Variants of a minibinder against bacterial orotate phosphoribosyltransferase

The binder covers a surface of bacterial orotate phosphoribosyltransferase that runs from an exposed strand edge with aromatic residues nearby, across several loops, to a helix rich in acidic side chains. The binder has 87 residues, arranged as two strands followed by two helices. All structures and binding effects described here are computed, and none comes from a laboratory measurement.

Target sequence: MWILFSKGFSMKKIDELRELVKSDAVKYGKFVLASGRESDLYVDLRKVTLNPRGAFLIGSIIFDLIKDRSPDAVGGMSLGADPIAVATSLIAYQSGQTINAFLVRKGKKEHGTKNMIEGPIFPGQRVVVVEDVITTGSSTINAIEHIEDAGLVVDMVIGVLDRTEGGRQAIEDLGYNVHAILERKDL

Starting binder sequence: GRKNIIFFNPNQNKLYDTMELTDEELNEAIEEVEDELDEVESLIKKNEKKYKKDKSEKIKKRIKFLKKDKKNILFMLKVLYKEKKAR

Each step makes replacements in the binder and is compared with the baseline, the best design up to that point.

Step 1 combines p.Ile6Tyr, p.Lys46His, p.Lys50Tyr and p.Phe65Thr, and predicted affinity falls sharply. In the baseline, Ile6 rests on target Phe31, both lysines pair with target Glu145 and Asp149, and Phe65 covers a patch around target Ile141. The variant cannot be placed reliably on the target, so its contacts and the replacement responsible are unknown. The baseline stays.

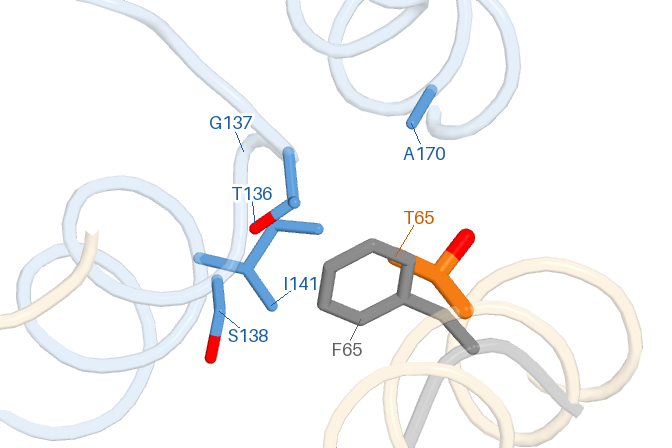
The p.Phe65Thr site, with the old side chain in gray, the new one in orange, and target residues including Ser138, Ile141 and Ala170 in blue. The close-ups each come from a single predicted structure, whose polar contacts are dashed; only those that persist from model to model count as bonds in the text.

Step 2, p.Phe8Ile in the first strand, is predicted to be beneficial. The main-chain hydrogen bond with target Val32 persists, while side-chain packing shifts from target Leu33 and Tyr42 to Phe31 and Tyr42. A β-branched residue may suit both the strand and this aromatic patch. Although binder Lys46 loses its salt bridge to target Glu145, Ile8 is carried forward.

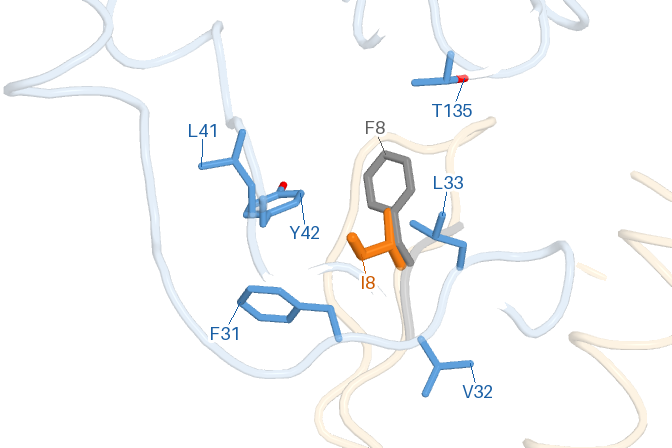
The p.Phe8Ile replacement beside target Phe31, Val32, Leu33 and Tyr42.

Step 3, p.Asn13Val in the second strand, is expected to give a much weaker binder. Asn13 makes backbone hydrogen bonds to target Tyr42 and Arg46, whereas valine only lies against target Tyr42, Val43 and Val133. Binder Asn11 also loses its bond to target Lys106. Nonpolar contact seems a poor substitute for this polar arrangement, and Asn13 stays.

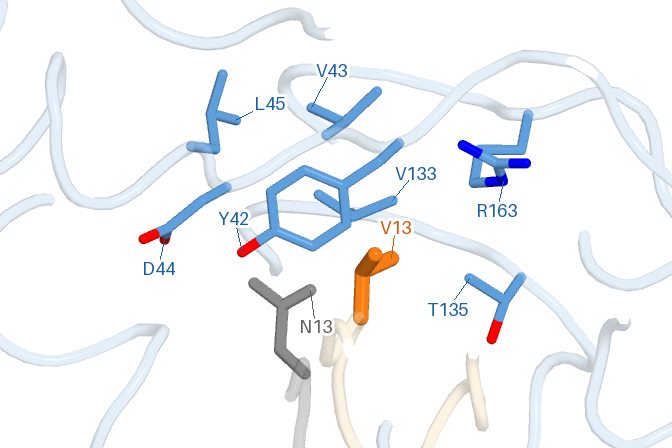
The p.Asn13Val replacement near target Tyr42, Val43 and Val133.

With p.Phe7Leu in step 4, predicted affinity rises. This first-strand position keeps its contact with target Val32 and gives up one with Ala34. Farther away, binder Lys46 and Arg62 gain salt bridges to target Glu145, so the smaller side chain may let the whole binder settle differently. Leu7 joins Ile8 in the baseline.

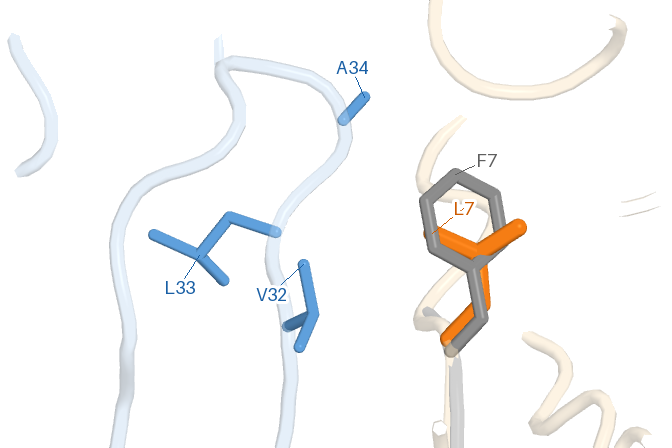
The p.Phe7Leu replacement alongside target Val32, Leu33 and Ala34.

Step 5, p.Asn11His in the loop between the strands, is predicted to be neutral. Histidine keeps the backbone hydrogen bond to target Lys106 and adds contact with Ser138. Binder Pro10 and Lys46 lose their links to target Thr135 and Glu145, respectively, perhaps offsetting the gain. The baseline is unchanged.

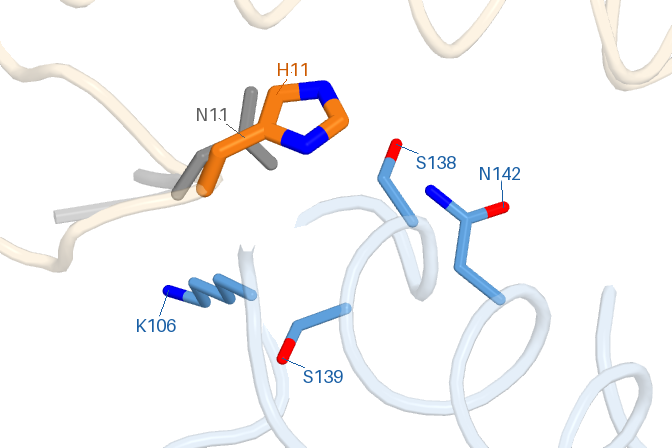
The p.Asn11His replacement with target Lys106 and Ser138.

Step 6, p.Met76Trp in the second helix, is predicted to be strongly deleterious. Either side chain touches target Ala34, but with tryptophan present, binder Phe75 no longer does, and binder Lys46 loses its bridge to target Glu145. The bulky indole probably crowds this loop. Met76 stays.

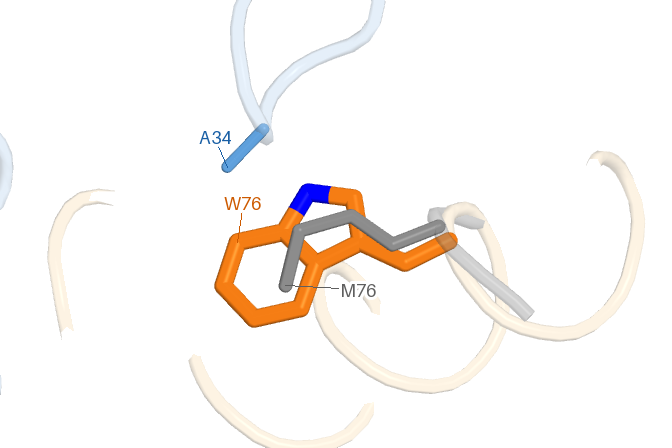
The p.Met76Trp replacement next to target Ala34.

Step 7 introduces p.Ile6Leu, p.Pro10Leu, p.Ser42Tyr and p.Lys50Gln, and the variant is predicted to bind far more weakly. Leu6 preserves the strand contacts, and binder position 42 remains peripheral. Leu10 leaves target Ala34 for Leu33 and Arg163, while Gln50 gives up the salt bridges to target Glu145 and Asp149. Lost loop rigidity or lost charge could contribute, but the effects cannot be separated. None is kept.

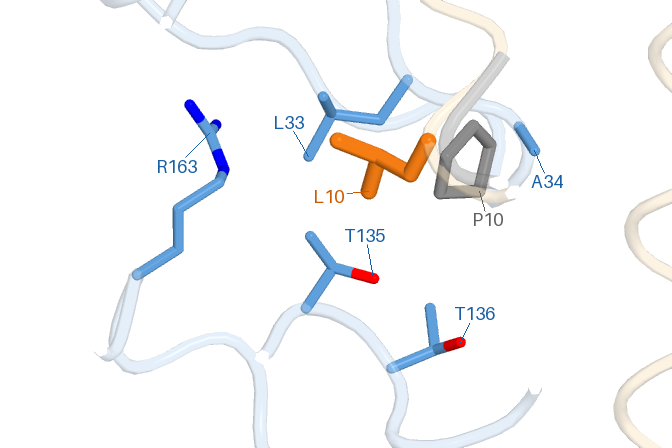
The p.Pro10Leu replacement among target Leu33, Ala34, Thr135 and Arg163.

Step 8, p.Arg62Lys in the second helix, is predicted to be harmless. Arginine pairs with target Glu145 and Glu148, whereas lysine lies against target Leu174. Those particular salt bridges appear dispensable, but with no advantage to lysine, the baseline keeps Arg62.

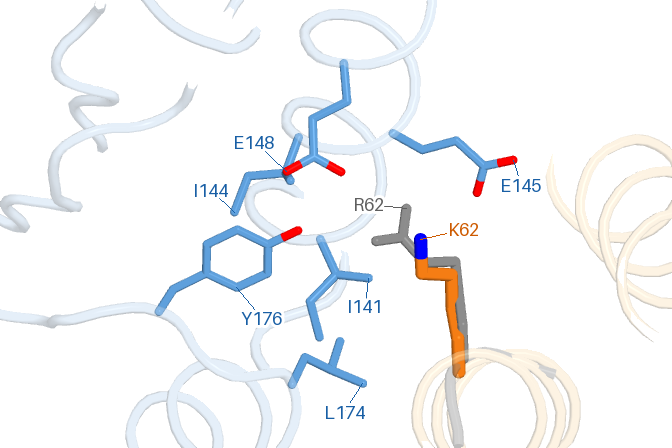
The p.Arg62Lys replacement near target Glu145, Glu148 and Leu174.

In step 9, p.Asn13Asp, p.Leu15Ile, p.Asn47Gln and p.Phe75Leu together are predicted to be very harmful. Ile15 and Gln47 retain the earlier contacts. Asp13 keeps its backbone bonds but brings a negative charge close to target Asp132, and Leu75 loses most of the packing that phenylalanine makes around target Ala34. Repulsion and reduced coverage are both plausible causes, and the set is dropped.

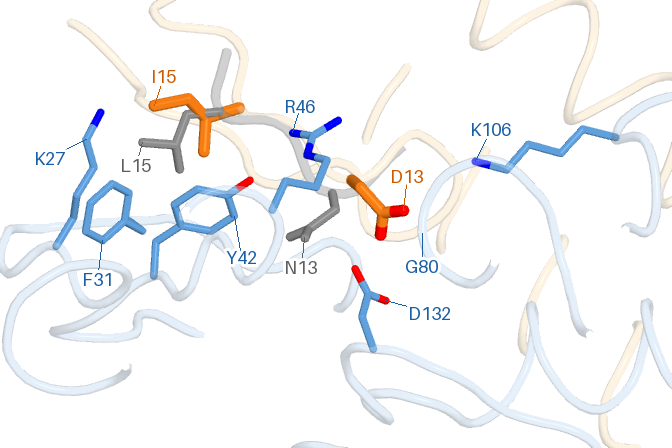
The p.Asn13Asp and p.Leu15Ile replacements with target Phe31, Tyr42, Arg46 and Asp132.

Step 10 makes p.Asn11Asp, p.Asn13Gln, p.Lys14Glu and p.Leu15Phe, and predicted affinity falls. Asp11 adds a salt bridge to target Lys106, Gln13 adds hydrogen bonds to target Leu45 and Asp132, Glu14 bonds through its backbone to target Tyr42, and Phe15 reaches target Lys27. These gains do not explain the decline. The baseline stands.

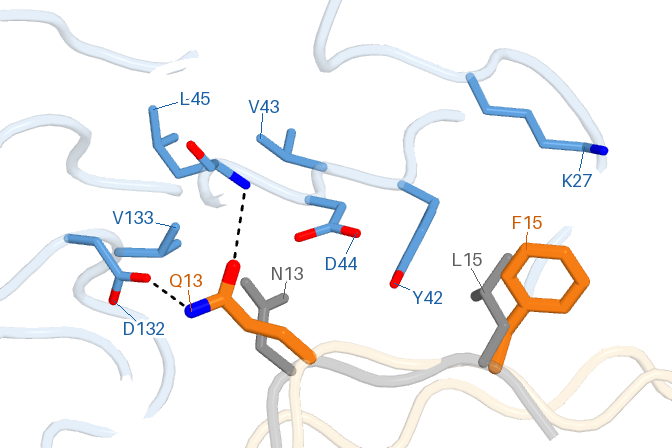
The p.Asn13Gln and p.Leu15Phe replacements with target Lys27, Tyr42, Leu45 and Asp132.

The step 11 variant, with p.Ile8Tyr, p.Asn11Tyr, p.Asn72Asp and p.Phe75Asn, is expected to be a weaker binder. Tyr8 exchanges target Phe31 for Leu33 and Thr135, Tyr11 adds target Ser138, and Asp72 adds target Ser35. Asn75 only grazes the loop that phenylalanine covers. Poorer nonpolar packing at position 8 or 75 may be responsible, though neither is isolated. The set is discarded.

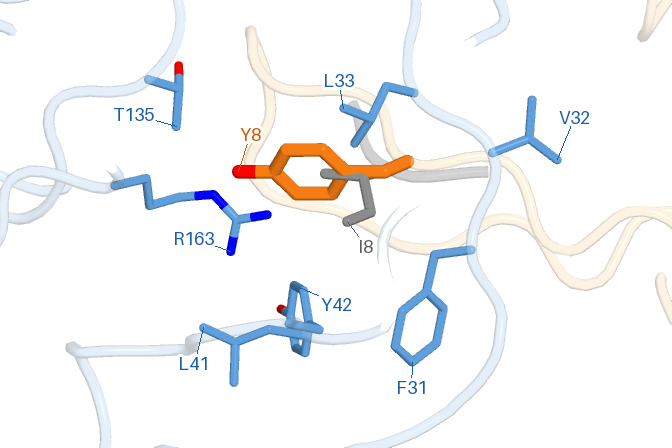
The p.Ile8Tyr replacement beside target Phe31, Leu33, Tyr42 and Thr135.

Step 12, p.Gln12Arg, leaves predicted affinity essentially unchanged. This loop glutamine skims target Arg46 and Lys106, and arginine likewise makes only a glancing contact with target Arg46. Binder Pro10 loses contact with target Thr135 at no evident cost. The replacement is not adopted at this step.

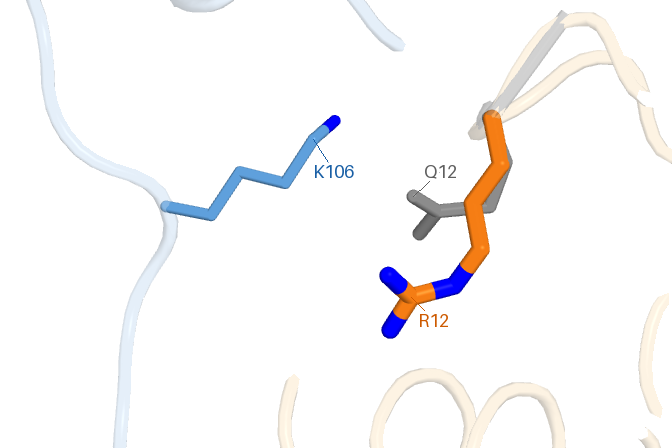
The p.Gln12Arg replacement near target Lys106.

Step 13, p.Phe65Gln in the second helix, is predicted to be neutral. Phenylalanine covers target Thr136, Gly137, Ser138, Ile141 and Ala170, a patch that glutamine hardly reaches. Binder Lys50 also loses its bridge to target Glu145. The contacts do not account for this tolerance, a reminder that a broad footprint need not be essential. Phe65 stays.

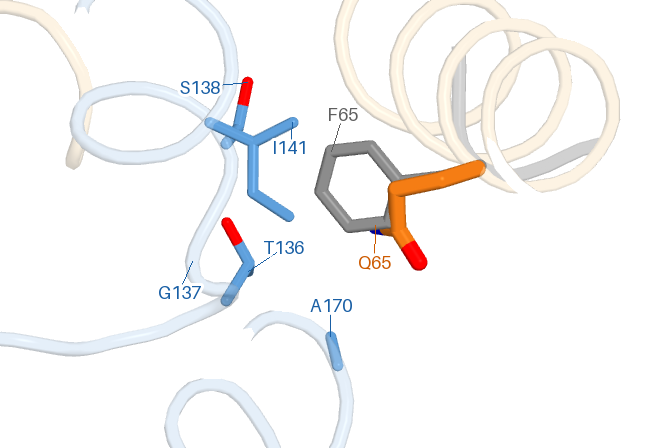
The p.Phe65Gln replacement over target Thr136, Ile141 and Ala170.

Step 14, p.Asp69Leu one helical turn along, is predicted to be deleterious. A hydrogen bond to target Ser138 gives way to simple packing. The serine likely prefers a polar partner, so Asp69 is retained.

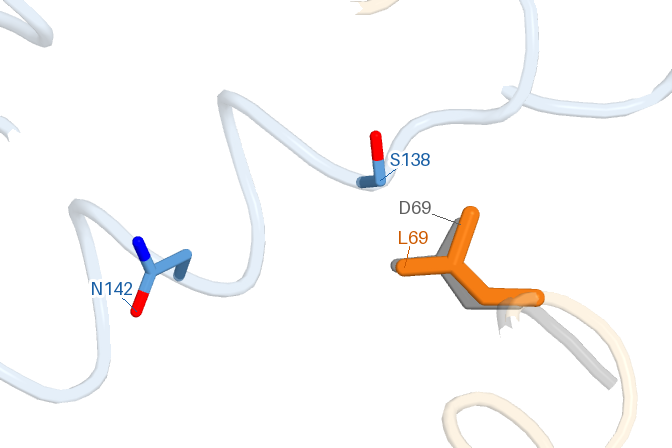
The p.Asp69Leu replacement facing target Ser138 and Asn142.

In step 15, p.Leu66Tyr is predicted to be harmless. Leucine in this second-helix position only brushes target Asn142, while tyrosine rests on target Ile141 and hydrogen-bonds to Glu145. The cost of removing water from the polar groups may cancel the gain. The baseline does not change.

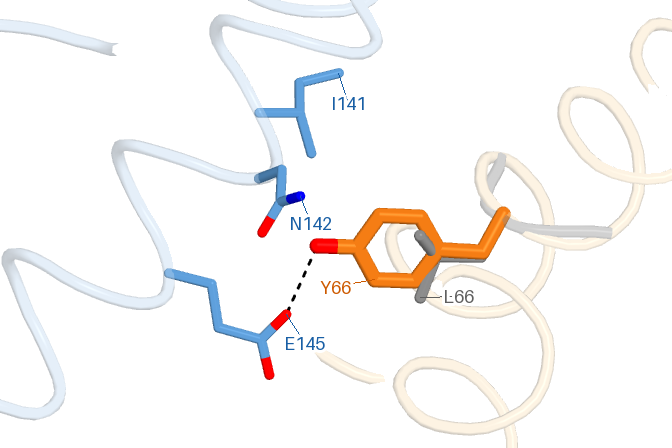
The p.Leu66Tyr replacement with target Ile141, Asn142 and Glu145.

Step 16 combines p.Pro10Gln, p.Leu43Arg, p.Lys58Ile and p.Asn72Val, and predicted affinity falls steeply. Gln10 leaves target Ala34 and bonds to Glu165, while Val72 stays on target Ala34. Arg43 pairs with target Glu145 as binder Lys46 and Lys50 lose that partner. Ile58 touches target Leu174 but gives up the lysine's links to target Glu148 and Tyr176. Losing those links or the rigid proline could explain the result, and none of the set is kept.

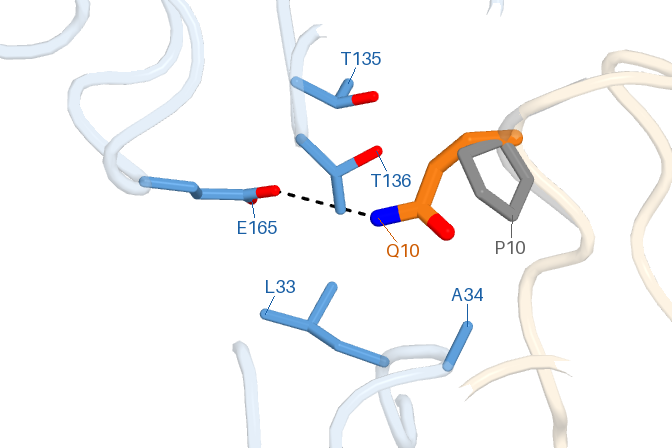
The p.Pro10Gln replacement among target Ala34, Thr135, Thr136 and Glu165.

Step 17 brings together p.Ile6Val, p.Asn11His, p.Gln12Arg and p.Leu66His, and the variant is predicted to bind more tightly. Val6 preserves the strand contacts, and His11 adds target Ser138. Arg12 now makes a backbone hydrogen bond to target Arg46 and lies against Lys106, while binder Asn13 gains contacts with target Val43 and Val133. His66 hydrogen-bonds to target Glu145, which binder Lys46 and Lys50 release. Since His11 and Arg12 are each predicted to be neutral alone, the gain may come from Val6, His66 or the combination. All four enter the baseline.

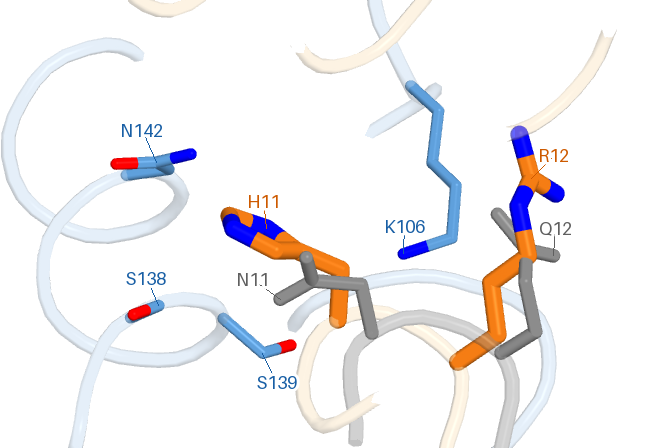
The p.Asn11His and p.Gln12Arg replacements near target Lys106 and Ser138.

Step 18, p.Asn72Ile in the second helix, is predicted to be neutral. Both side chains rest on target Ala34, suggesting that polarity matters little here, although binder Arg12 loses its backbone bond to target Arg46. Asn72 stays.

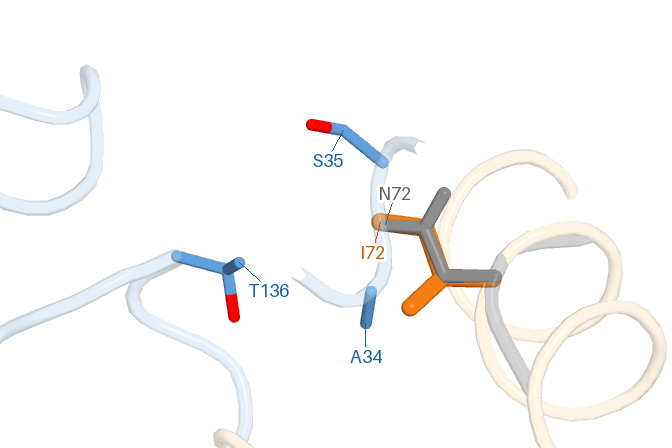
The p.Asn72Ile replacement beside target Ala34, Ser35 and Thr136.

The best design of the series is the step 17 variant, which is expected to be a much stronger binder than the start. It carries p.Ile6Val, p.Phe7Leu, p.Phe8Ile, p.Asn11His, p.Gln12Arg and p.Leu66His, and its interface is modelled with confidence.

Final binder sequence: GRKNIVLINPHRNKLYDTMELTDEELNEAIEEVEDELDEVESLIKKNEKKYKKDKSEKIKKRIKFHKKDKKNILFMLKVLYKEKKAR

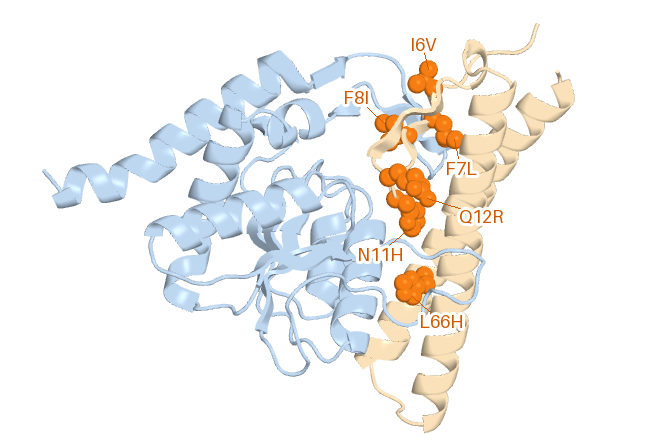
The final complex, with the target in pale blue, the binder in pale orange, and side chains that differ from the start as orange spheres.

Against this target, the predictions favor a binder strand that pairs with target Val32 and presents medium-sized aliphatic side chains. Leu7 against target Val32 and Ile8 against target Phe31 and Tyr42 each outperform phenylalanine. They also favor Asn13 with its hydrogen bonds around target Tyr42 and Arg46, a polar partner such as Asp69 for target Ser138, and a slim side chain such as Met76 at target Ala34. Support for Pro10, Phe75, His66 and the lysines at binder positions 50 and 58 facing the acidic helix is less certain, because it comes from combined replacements.

Binder positions 62, 65 and 72 tolerate the single replacements tried. The predictions argue against valine at 13, leucine at 69 and tryptophan at 76, and more tentatively against a negative charge near target Asp132. Added contacts alone are an unreliable sign of higher predicted affinity.